User: The target is the DUF2059 domain-containing protein from Kaistella.

Target sequence: MKTALFLLFIAFSNFFSAQISGKDTFEKIKSEAAKYVIDTTAVPEDRLTQEIRKLRAAKGGFNINEVLLFKIGEDKAKGEITAAEAEKAEQYITSGDGKRSLDNAVIWIYRKHFTLSEIKKITRFYQSSAGQKMAENFSVIILESTVAAEKIMGKLKKGK

Starting minibinder: QSRSELFRDYVALREWGEMMFVGFVLKLEDGEITEEEFEELKEEFMPEYAEMMEEVIREMEEQ

The predicted pose of the binder on its target:
Amino acid sequence: MKTALFLLFIAFSNFFSAQISGKDTFEKIKSEAAKYVIDTTAVPEDRLTQEIRKLRAAKGGFNINEVLLFKIGEDKAKGEITAAEAEKAEQYITSGDGKRSLDNAVIWIYRKHFTLSEIKKITRFYQSSAGQKMAENFSVIILESTVAAEKIMGKLKKGK
Amino acid sequence: QSRSELFRDYVALREWGEMMFVGFVLKLEDGEITEEEFEELKEEFMPEYAEMMEEVIREMEEQ
Repeated sequence: MKTALFLLFIAFSNFFSAQISGKDTFEKIKSEAAKYVIDTTAVPEDRLTQEIRKLRAAKGGFNINEVLLFKIGEDKAKGEITAAEAEKAEQYITSGDGKRSLDNAVIWIYRKHFTLSEIKKITRFYQSSAGQKMAENFSVIILESTVAAEKIMGKLKKGK
Repeated sequence: QSRSELFRDYVALREWGEMMFVGFVLKLEDGEITEEEFEELKEEFMPEYAEMMEEVIREMEEQ
């Protein structure tokens, strides 16, 4: 549970920073996230919480369950847990009290990092057609940018 | 680093890159940065981010 919530902390930490230092910043975020104390208690049912739920619905949420399910599958494949234990863990994080605890923990992390105004802006973006395209195509944009960067660097080497 | 830890880092890095880019877009829309500043932020961020993604993907393929 801590490991998956670590992801959300990383994803949010530099959202509004004016500074760009990708590698160093990501390493600092990882260090800070390792110190975060998870809170699974009931969240305030206020406008901020409701807007966070809207954002999660519009973006499709962060893939916290994807990471947890991958880890459960790996633990089962290594024989560290049985098939019955894996099924129980999967059910815990996808339904009932486990799902509720994860949802609370995620909302507390959002509440730590964002104001209502900021969440509204992000939600509006993801509800737009541009936001939907971004959510669907981000991986492709990154790969194309990598190819472009390699070509640009290749031209510099030849020109020198 | 285990396969599940590499996968966690891959997902985190993917989500972080998306949120950074959304942050640049929102700053442009709010008038906090100009179009020129937006392009400069992209040019500074994208190459380093691409290297980070390649490294994690390569490490995952070696597992």

Model: All structures and binding effects here are model predictions, not experimental findings.

User: In binder helix 1, R3 and R14 form salt bridges with target E74 and E66, and M20 touches target N14. Could R3→M + R14→I + M20→R give a tighter predicted hold?

Model: No, a far looser one, with no reliable pose. Losing two salt bridges together may explain it, though no substitution is isolated. The starting design remains the parent.

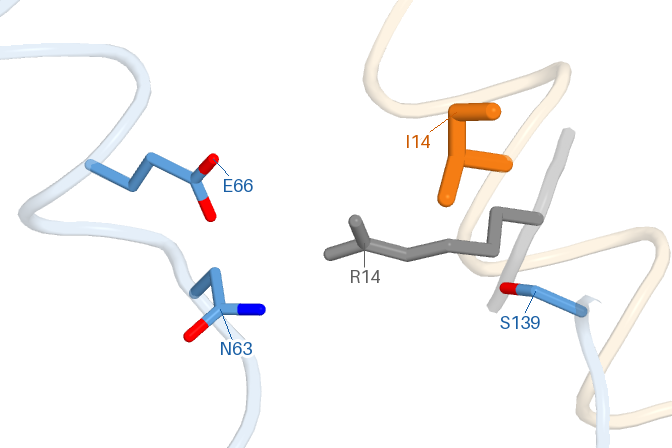
R14→I overlaid on the parent's pose near target N63, E66 and S139, with the old side chain gray, the new orange and target residues blue. The close-ups each come from a single predicted structure, whose polar contacts are dashed; the description keeps to bonds found in a majority of the models.

User: Up, down or flat: predicted binding after R3→G + L13→I + E15→I + V25→A? In helix 1, these positions contact target E74, F26, K59 and F125, respectively.

Model: Sharply down, without a dependable pose. Two charge pairs become impossible, and glycine and branched isoleucines may weaken the helix.

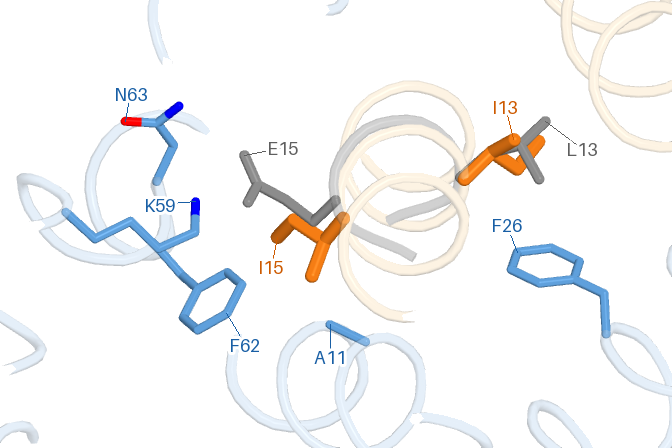
E15→I and L13→I overlaid on the parent's pose near target F26, K59 and F62.

User: Does R3→H + A12→L + M19→A push predicted affinity up or down? Besides R3's bridge, helix 1 has A12 against target L7, I10 and F26, and M19 against target F15.

Model: Down. H3 lacks the bridge, L12 keeps only F26, and A19 loses F15. Leucine may be too large for its niche, and alanine too short.

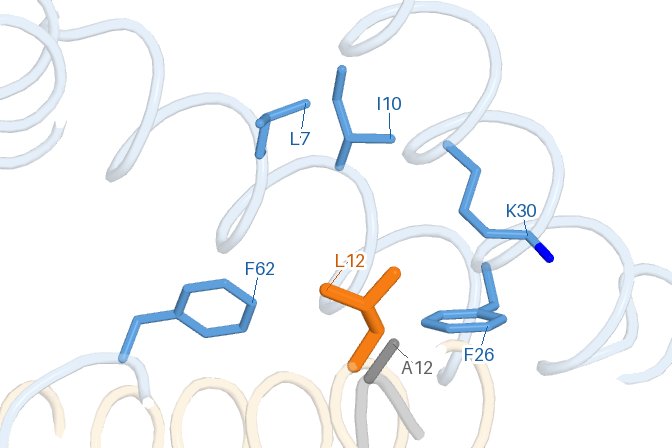
A12→L near target L7, I10 and F26.

User: In helix 1, M20 touches target N14 and K27 hydrogen-bonds to target F16's backbone, while helix 2's K42 has no lasting contact. What is predicted for M20→R + K27→Q + K42→M?

Model: Improvement. R20 hydrogen-bonds to target S21 and the backbone of N14, S17 and Q19. Q27 bonds to target S17's backbone, and M42 stays uninvolved. Arginine's several donors probably suit this loop's exposed carbonyls, though the substitutions come together. This becomes the parent.

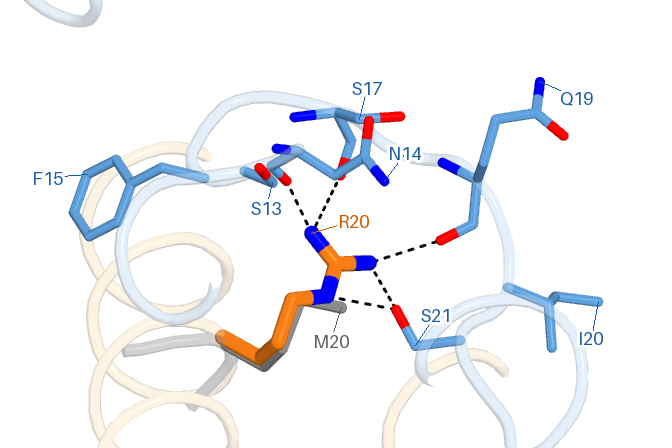
M20→R beside target N14, S17, Q19 and S21.

User: Classify R8→Y + E18→Q + M19→F + Q27→E by predicted affinity. In helix 1, R8 touches target T3, F6 and V67, E18 pairs with target K59, and M19 and Q27 meet target F15 and F16.

Model: Affinity-reducing. Y8 shifts toward target L7 and I10, while F19 and E27 keep the old contacts. Q18 only hydrogen-bonds to K59, so the lost charge pair is a plausible cause.

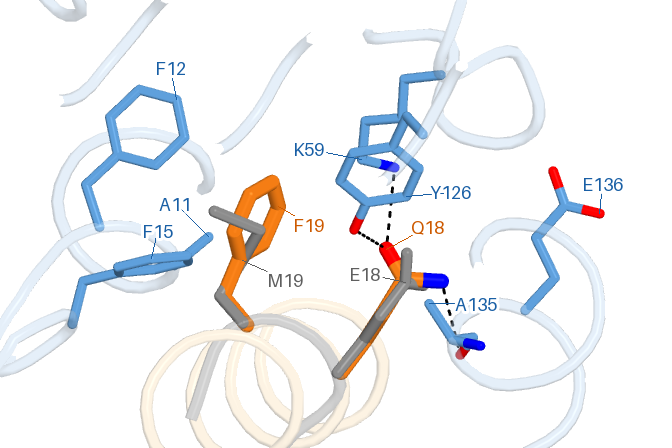
M19→F and E18→Q near target F15, K59 and Y126.

User: Could R14→E + W16→Y + G23→N + Q27→M tighten the predicted hold? Along helix 1, R14 pairs with target E66, W16 lies against target I10, F26 and I29, G23 grazes target F15, and Q27 bonds to target S17.

Model: No, it loosens greatly, and the binder repositions. Y16 moves to target I109 and H113, N23 bonds to target E118, and E14 and M27 contribute little. Tryptophan's broad ring may help anchor the original pose.

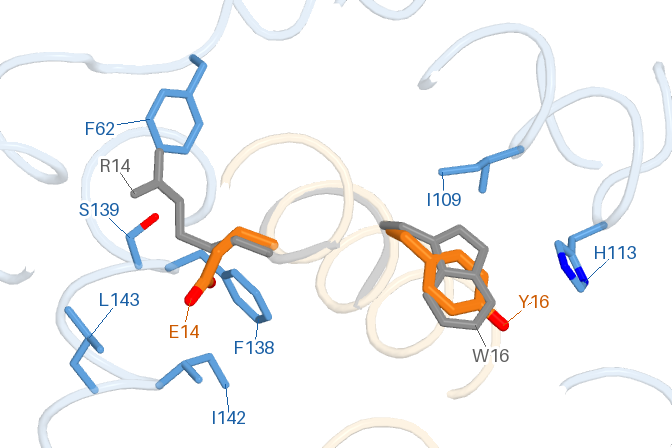
W16→Y and R14→E near target I109, H113 and F138, with the old binder overlaid on the new pose.

User: Up, down or flat for R8→K + E15→A + E48→Y + E54→D? Helix 1's R8 touches target T3, F6 and V67, and E15 pairs with target K59. Helix 2's E48 and E54 touch target G22 and T146.

Model: Far down in the prediction, with a displaced pose. K8 keeps only V67, Y48 bonds to target F26's backbone, and D54 makes scant contact. Alanine cannot pair with K59, which probably contributes.

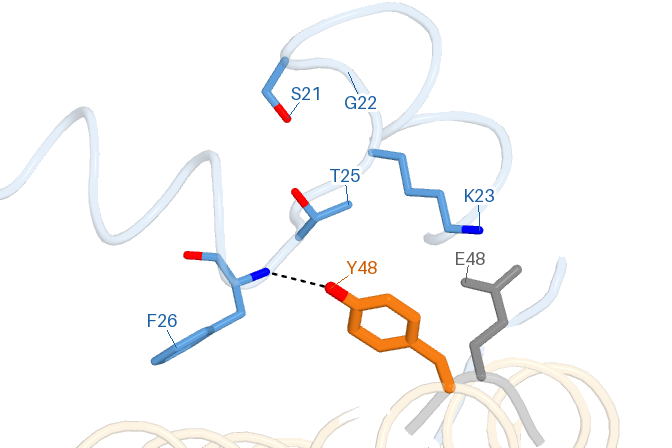
E48→Y near target G22, K23 and F26.

User: Which way does V11→E + G17→V + E54→A move predicted affinity? Helix 1's V11 contacts target L7 and V67, and G17 skims target F138. Helix 2's E54 sits near target E150.

Model: Steeply down, and no trustworthy pose emerges. Glutamate would put a charge in a greasy patch, and valine may crowd the space glycine leaves.

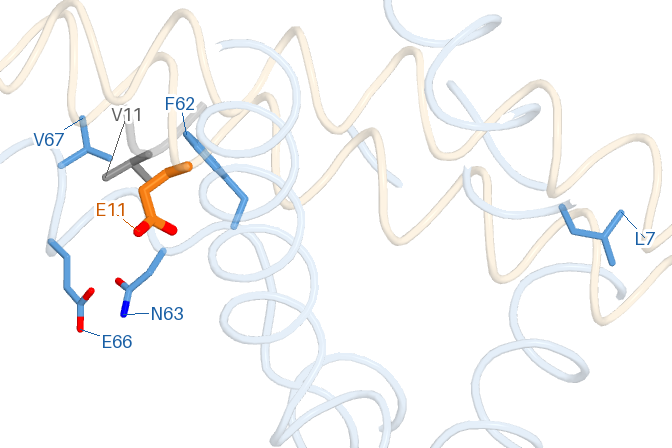
V11→E near target L7, E66 and V67.

User: A verdict on the predicted effect of R8→K + M19→I + F24→Y + M46→A? R8 touches target T3, F6 and V67, M19 touches target A11, F12 and F15, F24 brushes target S17, and helix 2's M46 meets target I142.

Model: Decline, a large one. The pose moves, K8 retains only V67, and the other three make little or no contact. Branched isoleucine may fit less readily than flexible methionine.

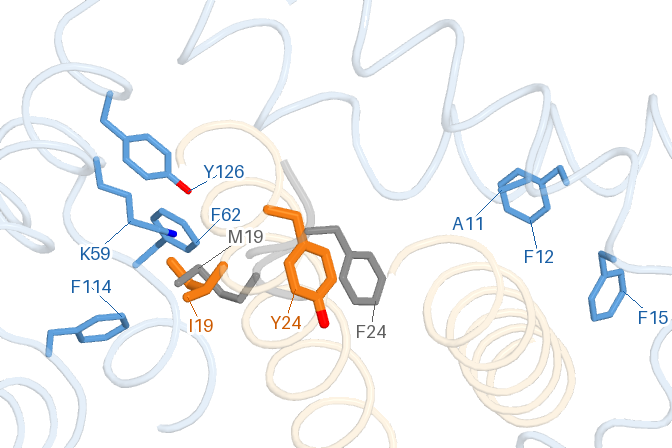
M19→I and F24→Y near target A11, F12 and F15.

User: How does the prediction classify R14→I + F21→V + V25→I + E54→A? In helix 1, R14 pairs with target E66, F21 contacts target M134 and F138, and V25 hardly reaches target F125. Helix 2's E54 neighbors target E150.

Model: Affinity-enhancing, making this the parent. I14 trades the bridge for packing against target S139 and I142, I25 reaches F125, and A54 touches E150, although V21 loses most contact. Added nonpolar packing and less charge repulsion probably help. R14→I and E54→A each appeared in a much poorer design, so accompanying substitutions matter.

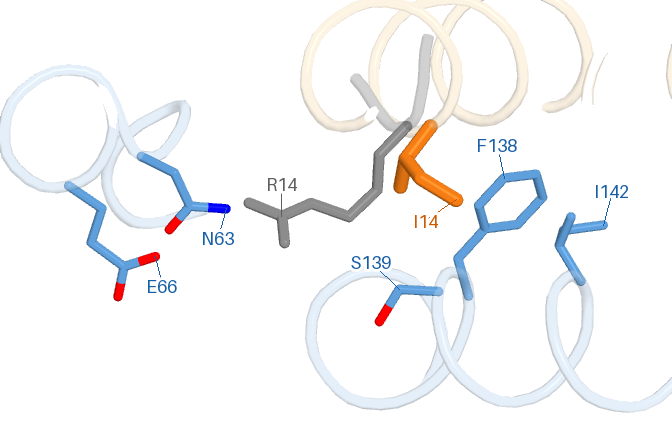
R14→I near target E66, S139 and I142.

User: Could F7→Y + R8→A + E44→N + M53→A tighten the predicted grip? Helix 1's F7 and R8 both touch target V67, and helix 2's E44 and M53 touch target I20 and I142.

Model: No, it stays similar, and the parent is kept. Y7 adds a hydrogen bond to target E66 while the other three lose most contact. Either those contacts matter little or the new bond compensates.

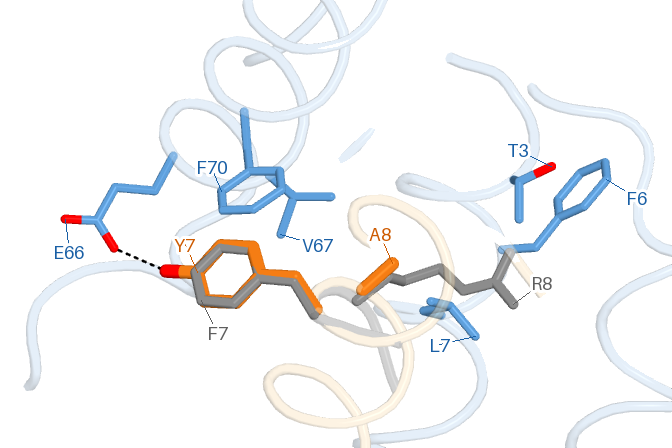
F7→Y and R8→A near target E66, V67 and F70.

User: Predicted binding after S2→E + R3→M + S4→L: up, down or flat? At the binder's N-terminus, S2 grazes target E74, while R3 and S4 touch target F70 and hydrogen-bond to E74.

Model: Strongly down, with no credible pose. Leucine lacks serine's hydroxyl, and E2 might repel E74. Both designs containing R3→M lose their pose, making it another suspect.

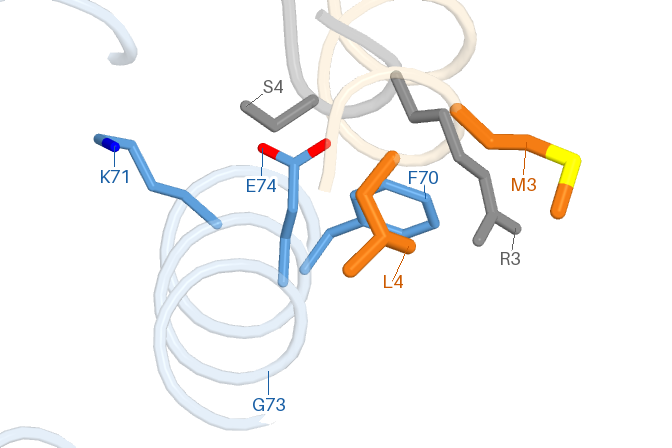
S4→L and R3→M overlaid on the parent's pose near target F70, K71 and E74.

User: What is your opinion of F7→L + E18→Q + L41→A + M52→E? F7 touches target E66, V67 and F70, and E18 pairs with target K59. In helix 2, L41 touches target A18 and M52 target F26.

Model: Predicted affinity falls steeply and the pose changes. L7 loses E66, Q18 loses K59, A41 disengages, and E52 scarcely reaches F26. Reduced packing and the missing salt bridge probably add up.

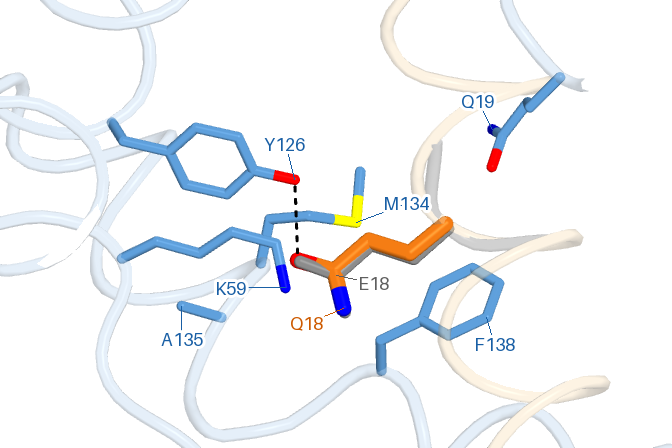
E18→Q near target K59, Y126 and F138.

User: What is expected from E18→K + R20→Q + Q27→S + D30→E? E18 and D30 pair with target K59 and K121, and R20 and Q27 bond to the target's N14–Q19 loop.

Model: Decline. E30 keeps its bridge, but K18 likely repels K59. Q20 and S27 lose the loop, perhaps because they are too short.

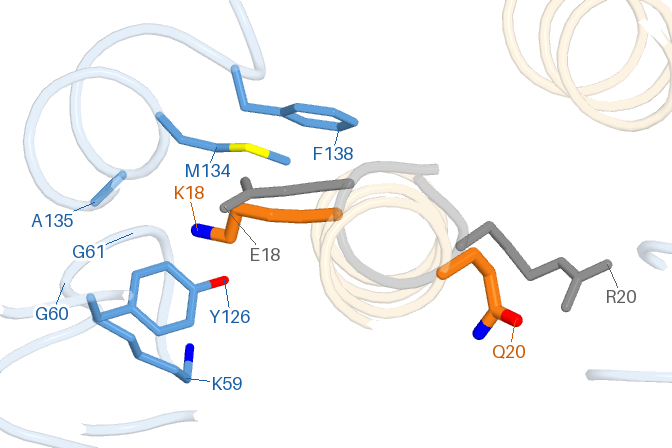
E18→K and R20→Q, with target K59, Y126 and F138.

User: Classify the predicted effect of E18→F + M19→L + D30→Y + M52→P. These binder positions contact target K59, F15, K121 and F26, respectively.

Model: Severely affinity-reducing, with no convincing pose. Aromatics cannot replace the two salt bridges, and proline probably disrupts helix 2.

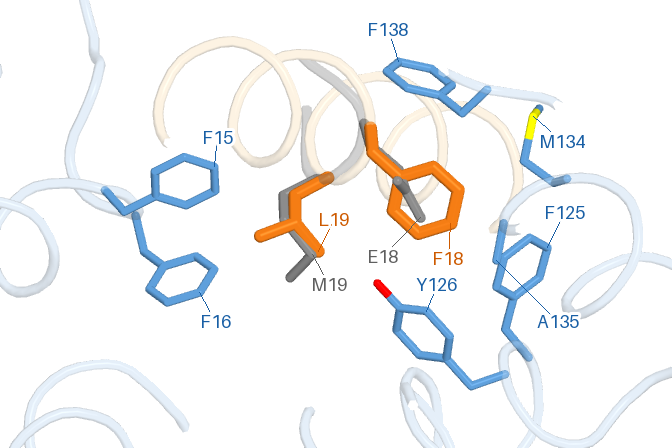
E18→F and M19→L overlaid on the parent's pose near target F15, Y126 and F138.

User: Could Q1→M + R3→Q + R20→E + Y49→L give a firmer predicted hold? Terminal Q1 is free, R3 touches target F70, R20 bonds to the target loop, and helix 2's Y49 contacts target F138 and I142.

Model: No, a much weaker one, and the pose is unresolved. Glutamate cannot donate hydrogen bonds to the loop's carbonyls, and leucine may cover less hydrophobic surface.

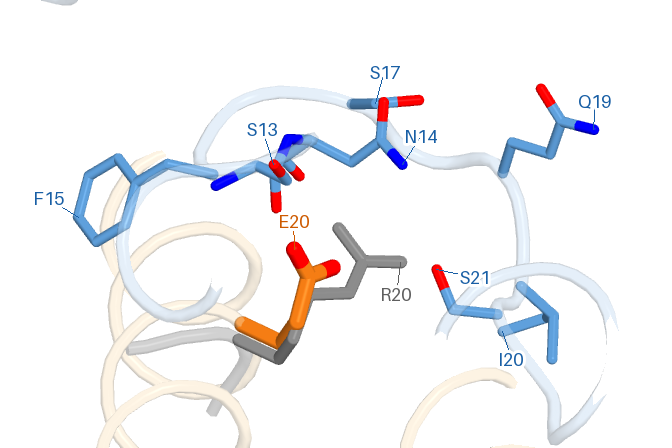
R20→E overlaid on the parent's pose near target N14, S17 and Q19.

User: Up, down or flat in the prediction for R3→F + R8→L + V11→W + M53→V? R3 touches target F70, R8 and V11 target V67, and M53 target I142.

Model: Down. W11 reaches target L8, F62 and I64, L8 of the binder meets target K71, and V53 keeps I142. However, F3 makes little contact and binder S4 loses its bonds to target E74, which may outweigh the added packing.

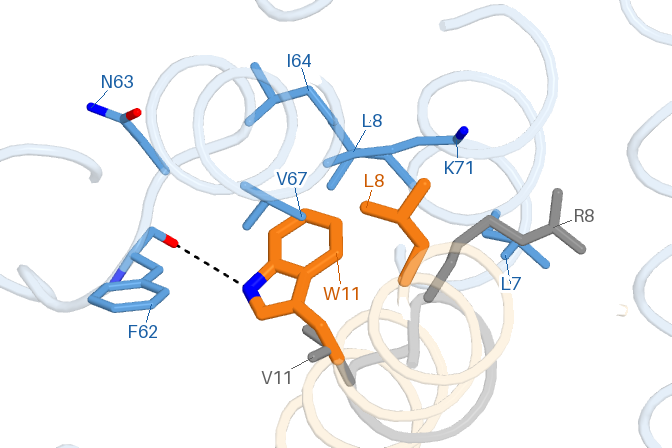
V11→W and R8→L near target F62, I64, V67 and K71.

User: Which design is best overall, and what does this target want?

Model: The best carries R14→I + M20→R + F21→V + V25→I + K27→Q + K42→M + E54→A. Its predicted binding is far better than the starting design's, with a confidently modelled interface.

Final sequence: QSRSELFRDYVALIEWGEMRVVGFILQLEDGEITEEEFEELMEEFMPEYAEMMAEVIREMEEQ

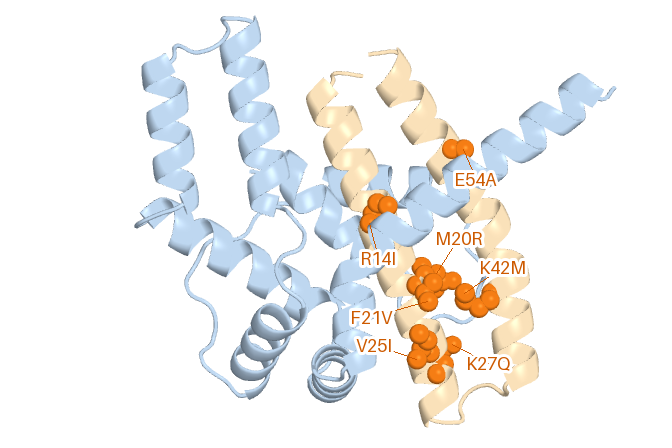
The final complex, with the target pale blue, the binder pale orange and substituted side chains as orange spheres.

The predictions favor a largely hydrophobic helix 1: an aromatic at binder position 7, compact V11 and A12, broad W16, flexible M19, and I14 and I25 against target I142 and F125. Binder Y49 and M52 add packing from helix 2.

They also favor keeping R3 and S4 near target E74, acids at binder positions 15 and 18 for target K59 and at 30 for target K121, and long hydrogen-bond donors at 20 and 27 for the target loop.

Since substitutions always come in groups, the cautions are inferences: avoid replacing binder R3 or E18, placing acids at 11, 20 or 52, or putting proline within a helix.